Tuning a nanobody against Methyltransferase type 11

The starting design is a 115-residue nanobody that sits with all three CDR loops against the strands of Methyltransferase type 11 and their neighbouring helix and loops. Every structure and every shift in binding described here is computed, and none has been checked by experiment.

Target sequence: MIFKTSSKYNLASNLYDFMERGIEAKLFSKLREKVIPLAAGTVLEIGVGTGKNLQYYNQSVKVSAIDFSKGMLEKADKKLKQLNRQNIELILMDAQNLKFENNQFDSITAAFVFCTVPDPVKGLKETYRVLKPGGKAFFIEHMLTDNYFINSILFMMNIFSKIFLGTSMIRKTENNIKAAGFKVTSSERYHYGIVRVIVAEKSIK

Starting nanobody: QVQLVESGGALVQPGGSLRLSCAASGFTLRNYRVRWYRQAPGKEREWVAGMNLALDRASYEDSVKGRFTISRDDARNTVYLQMNSLKPEDTAVYYCNVMRGREYWGQGTQVTVSS

Numbering runs sequentially along each chain, with no antibody scheme. In CDR1, Asn31, Tyr32 and Arg33 rest against target Leu92, Ile91 and Glu89, while Arg35 reaches target Gln86 and Glu89. CDR2 meets target Leu90 and the helix carrying Asp77. In CDR3, Met99 and Glu103 contact target Lys62, and Arg100 reaches target Lys99. Each mutant is compared with the reference, the best design so far, which at first is this one.

Changing Arg57 to Glu in CDR2 is predicted to impair binding. The arginine forms a salt bridge with target Asp77, although it also lies near the positive Lys81. Glutamate might suit that lysine, but it would face a like charge in Asp77, which plausibly matters more. The mutant has no reliable pose to confirm this.

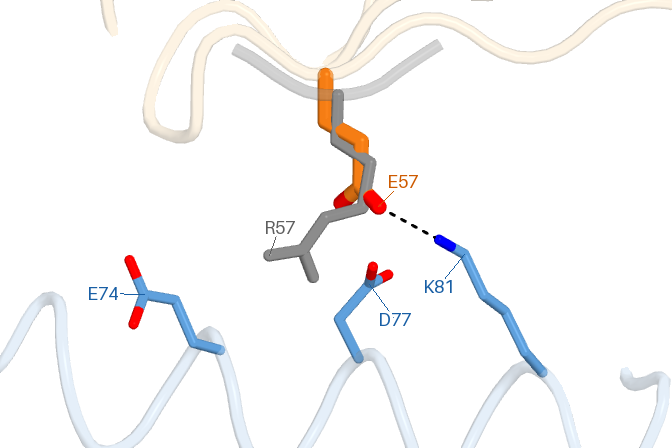
Arg57 to Glu, with the old side chain gray, the new one orange, and target Glu74, Asp77 and Lys81 blue. Each close-up shows one of several predicted models, with close polar atoms joined by dashes; some don't hold up in repeat predictions, and the text doesn't count them.

With Arg33 changed to Glu in CDR1, computed binding stays about the same. Arginine lies against target Glu89, whereas glutamate only grazes it. Elsewhere, binder Arg100 gains contact with target Phe100, and binder Tyr104 hydrogen-bonds to target Glu101. Either the charge at position 33 matters little or these gains offset its reversal. The change is not kept.

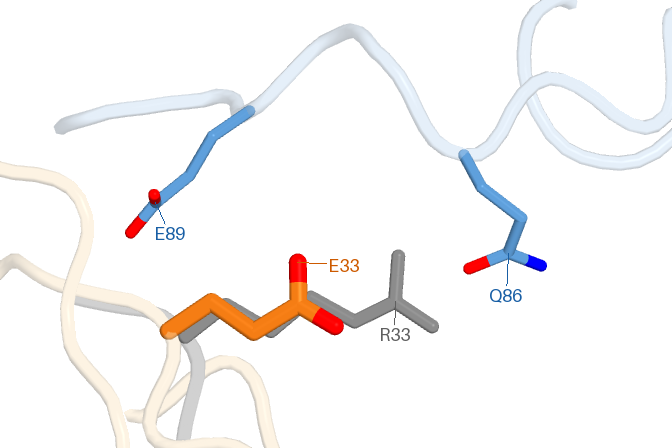
Arg33 to Glu, beside target Gln86 and Glu89.

Predicted affinity is far lower when Arg35 changes to Ile. This CDR1 arginine donates a hydrogen bond to the backbone of target Gln86 and forms a salt bridge with Glu89. A short hydrocarbon side chain can do neither, which may be why the mutant cannot be placed with confidence.

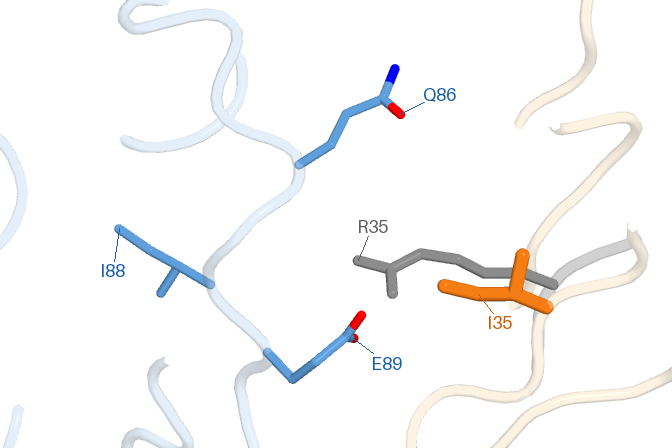
Arg35 to Ile, with target Gln86, Ile88 and Glu89.

Gly101 to Arg, in CDR3, sends computed binding sharply down. The glycine lightly brushes target Thr42, Ser64, Phe100, Gln104 and Phe105. With so many neighbours around a residue that has no side chain, there is probably little room for arginine, though the mutant's own pose is uncertain.

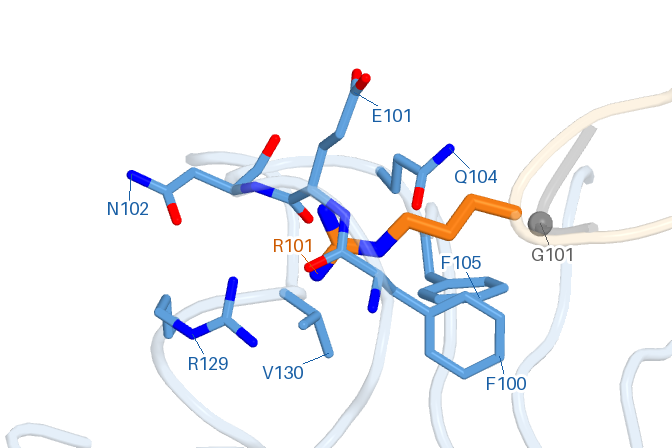
Gly101 to Arg, laid onto the earlier design's pose, with target residues including Phe100, Gln104 and Phe105.

Changing Asn52 to Ser in CDR2 is predicted to impair binding severely. Asparagine hydrogen-bonds to the backbone of target Leu90, and no dependable pose emerges with serine. Serine is also polar, but it is shorter and may fail to reach a backbone group held in place by a strand.

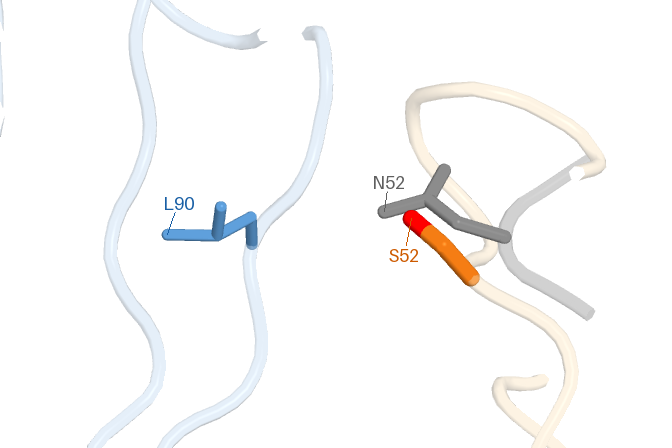
Asn52 to Ser, next to target Leu90.

Arg33 to Lys leaves predicted affinity essentially unchanged. Lysine keeps the positive charge and the contact with target Glu89, and its backbone adds a hydrogen bond to that residue. Binder Arg100 again settles against target Phe100. Together with the glutamate mutant, this suggests a tolerant position, and the reference retains arginine.

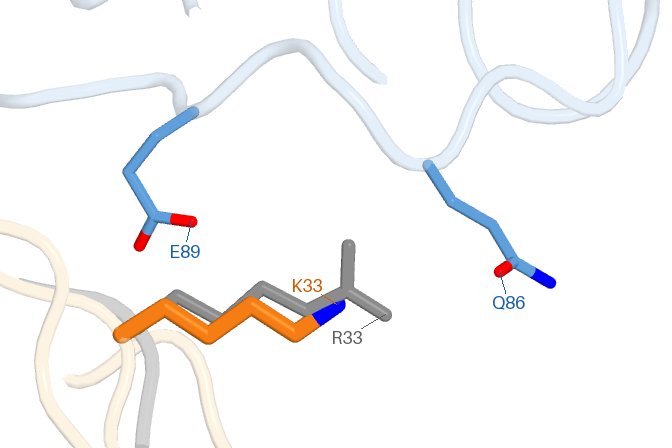
Arg33 to Lys, beside target Gln86 and Glu89.

Computed binding goes down when Arg57 changes to Tyr. Tyrosine cannot reproduce the salt bridge with target Asp77. Its hydroxyl could in principle donate a hydrogen bond, but the bulky, rigid ring may position it poorly. The modelled pose is too uncertain to tell.

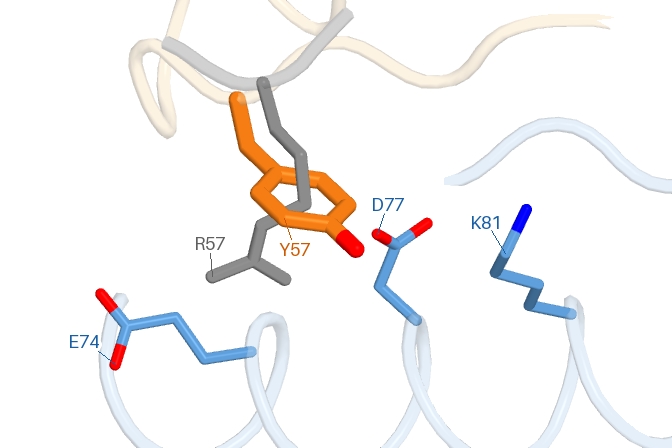
Arg57 to Tyr, with target Glu74, Asp77 and Lys81.

For Arg57 to Lys, predicted affinity holds about level. Lysine makes only glancing contact with target Glu74 and Asp77, so the salt bridge is gone at no evident cost. A positive charge near these acidic residues may be enough without a close pairing. The reference stays as it is.

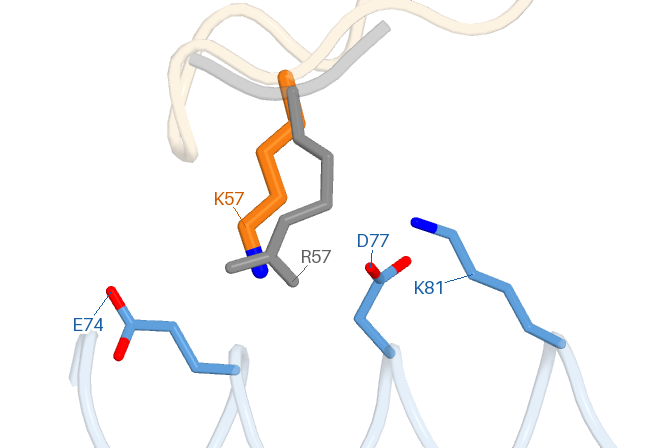
Arg57 to Lys, with target Glu74, Asp77 and Lys81.

Changing Arg57 to Leu lowers predicted affinity. Leucine offers target Asp77 neither a charge nor a hydrogen bond in place of the salt bridge, and the mutant has no well-defined pose. A purely hydrophobic group seems a poor match for this charged part of the helix.

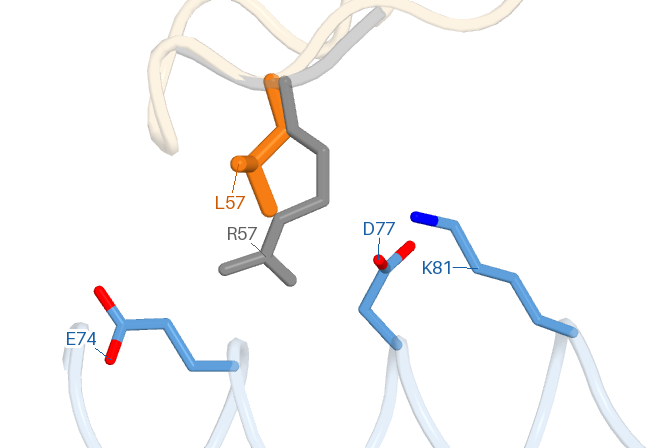
Arg57 to Leu, with target Glu74, Asp77 and Lys81.

Gly101 to Asn is predicted to impair binding greatly. Asparagine is much smaller than arginine and uncharged, yet it too leaves the complex without a trustworthy pose. The space by target Ser64, Phe100 and Gln104 may admit only glycine, or the loop may need a backbone shape that other residues resist.

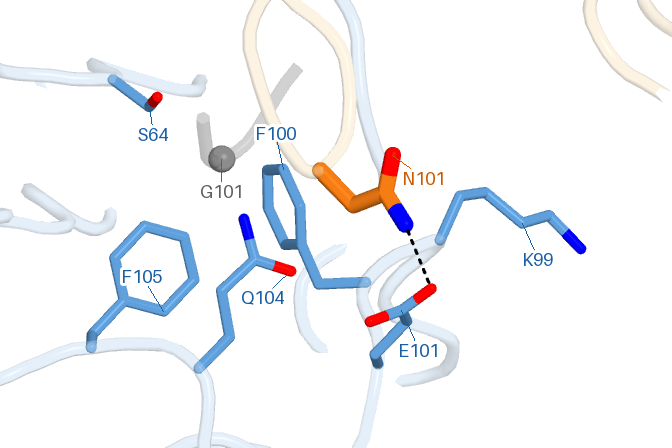
Gly101 to Asn, with target residues including Ser64, Phe100, Gln104 and Phe105.

When Arg35 changes to Leu, computed binding falls steeply. Like isoleucine, leucine cannot make the polar contacts with target Gln86 and Glu89, and its placement is unresolved. Two differently branched side chains fare alike, which points to the loss of arginine's reach and polar tip as the likely cause.

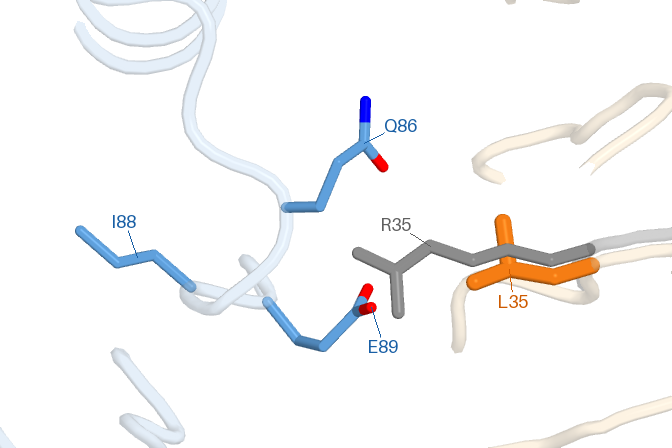
Arg35 to Leu, with target Gln86, Ile88 and Glu89.

Changing Leu55 to Ile in CDR2 is predicted to improve binding. Both side chains nestle against target Lys70, Leu73, Glu74 and Asp77, where a leucine and the carbon portions of charged residues offer a surface for hydrophobic packing. Isoleucine branches closer to the backbone and may fit more snugly, but the unchanged contacts do not explain the gain. This mutant becomes the reference.

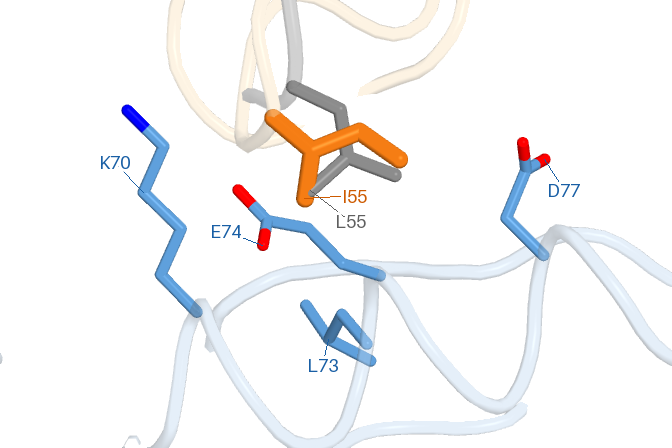
Leu55 to Ile, with target Lys70, Leu73, Glu74 and Asp77.

Predicted affinity is much lower with Asn31 changed to Gly in CDR1. In the reference, Asn31 leans on target Leu92, and their backbones share a hydrogen bond. Glycine could still make that bond, but it removes the side chain and adds flexibility, which may loosen the pairing. No convincing pose is found, and Asn31 stays.

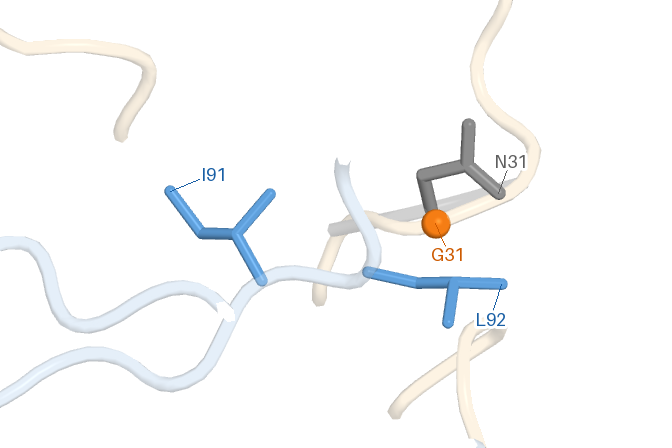
Asn31 to Gly, beside target Ile91 and Leu92.

Arg100 to Asn, in CDR3, makes no appreciable difference to computed binding. Asparagine preserves the hydrogen bond to the backbone of target Lys99, the packing against Phe100 and the bond from its own backbone to Gln104. Arginine's length and charge therefore appear dispensable here. The change is not carried forward.

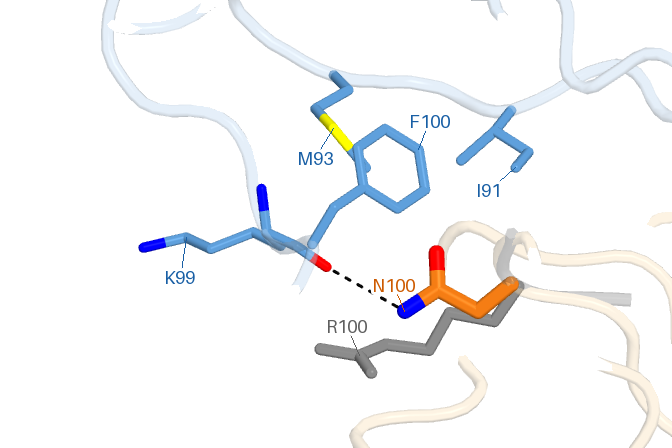
Arg100 to Asn, with target Ile91, Met93, Lys99 and Phe100.

A mutant combining Arg33 to Glu, Arg57 to Thr and Arg100 to Leu has higher predicted affinity. Glu33 skims target Ile88, Glu89 and Leu90, where the reference's arginine only grazes Glu89. Thr57 replaces the salt bridge to target Asp77 with a hydrogen bond and removes the positive charge near Lys81. Leu100 gives up the hydrogen bonds to target Lys99 and Gln104, and sits in faint contact with Glu89, Phe100 and Gln104.

Other binder residues adjust too. Arg35 loses its salt bridge with target Glu89 but gains a hydrogen bond to the backbone of Ile88, and framework Trp47 now lies against target Gln86 and hydrogen-bonds to it. Engaging Asp77 without repelling Lys81 is chemically appealing, but no single change can take the credit. All three pass into the new reference.

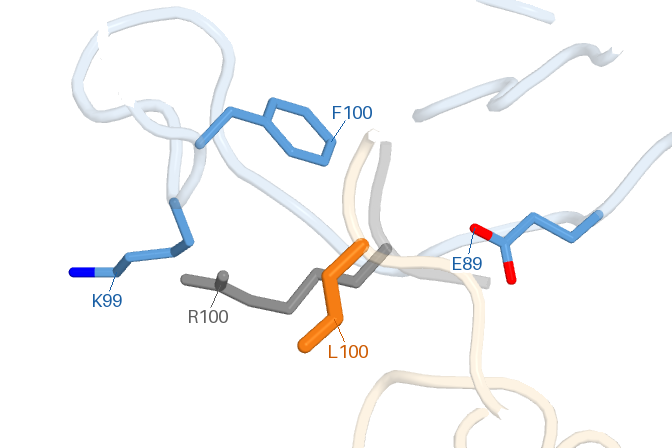
Arg100 to Leu, with target Glu89, Lys99 and Phe100.

Computed binding goes up when Arg102 changes to Gly in CDR3. The salt bridge with target Glu101 disappears, the glycine scarcely meets target Lys62 and Gln104, and binder Trp47 loses its hydrogen bond to Gln86. In exchange, the backbone of binder Leu100 hydrogen-bonds to target Glu89, and that of Gly101 to target Ser64 and Glu89. Glycine probably lets the loop settle where its main chain can engage the target, a benefit that seems to outweigh the lost salt bridge. The mutant takes over as the reference.

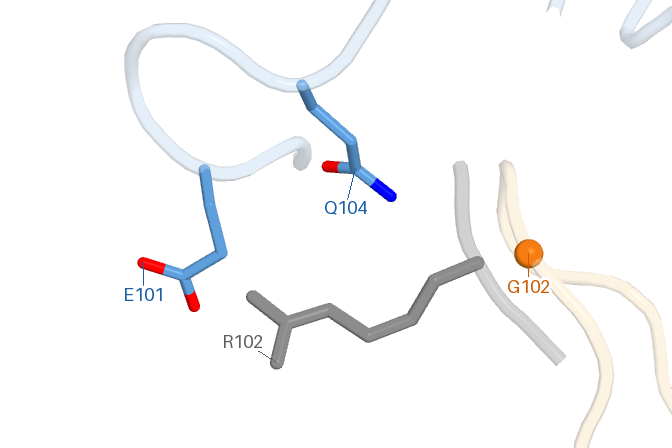
Arg102 to Gly, beside target Glu101 and Gln104.

Met99 to Leu, also in CDR3, is predicted to impair binding. Methionine stretches across target Lys62 and Glu89, while the shorter, branched leucine keeps only Glu89. Over in CDR2, Ala54 loses contact with target Leu92 and Ser59 with target Lys81, suggesting that the nanobody shifts as a whole. Methionine is retained.

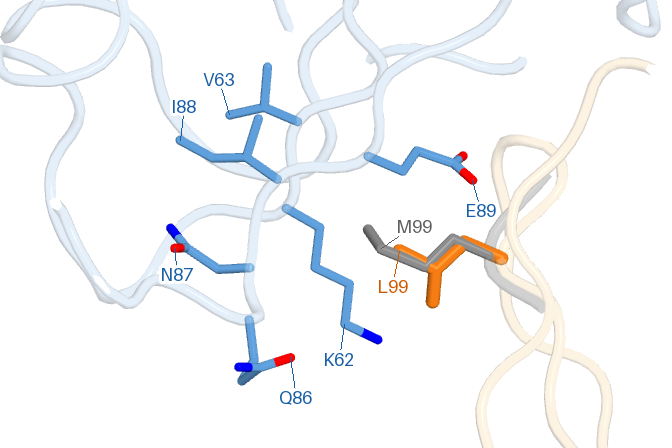
Met99 to Leu, with target residues including Lys62 and Glu89.

The best design overall carries Arg33 to Glu, Leu55 to Ile, Arg57 to Thr, Arg100 to Leu and Arg102 to Gly. Its predicted affinity is far higher than that of the starting design, and its interface is modelled with moderate confidence.

Final nanobody: QVQLVESGGALVQPGGSLRLSCAASGFTLRNYEVRWYRQAPGKEREWVAGMNLAIDTASYEDSVKGRFTISRDDARNTVYLQMNSLKPEDTAVYYCNVMLGGEYWGQGTQVTVSS

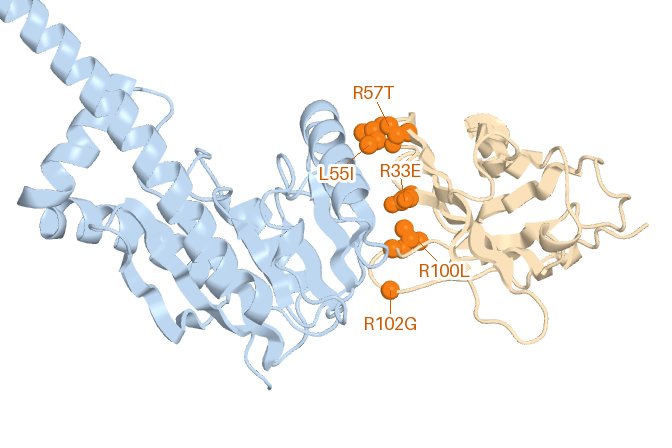
The whole final complex, with the target pale blue, the binder pale orange and the side chains that differ from the start as orange spheres.

Against this target, the predictions favor a binder that hydrogen-bonds to the backbone running from target Gln86 to Leu92. Binder Asn31, Arg35 and Asn52 do this work, supported by packing from Tyr32 and Trp47. Position 35 appears to need a long hydrogen-bond donor, position 52 the reach of an amide, and position 31 a side chain to rest on Leu92. Avoid aliphatic residues at 35, serine at 52 and glycine at 31. Position 33 accepts either charge.

At the target helix, the predictions prefer isoleucine to leucine at binder position 55. Position 57 suits a partner for target Asp77, either a positive side chain or a small polar threonine, though threonine is seen only alongside other changes. Glutamate, leucine and tyrosine are disfavored there.

In CDR3, the favored design has a long, unbranched methionine at 99 and retains the salt bridge from Glu103 to target Lys62, which no mutant probes. Position 100 tolerates varied side chains, while glycines at 101 and 102 seem to bring the loop's backbone onto target Ser64, Glu89 and Gln104. Within this loop, the predictions argue most strongly against adding a side chain at 101.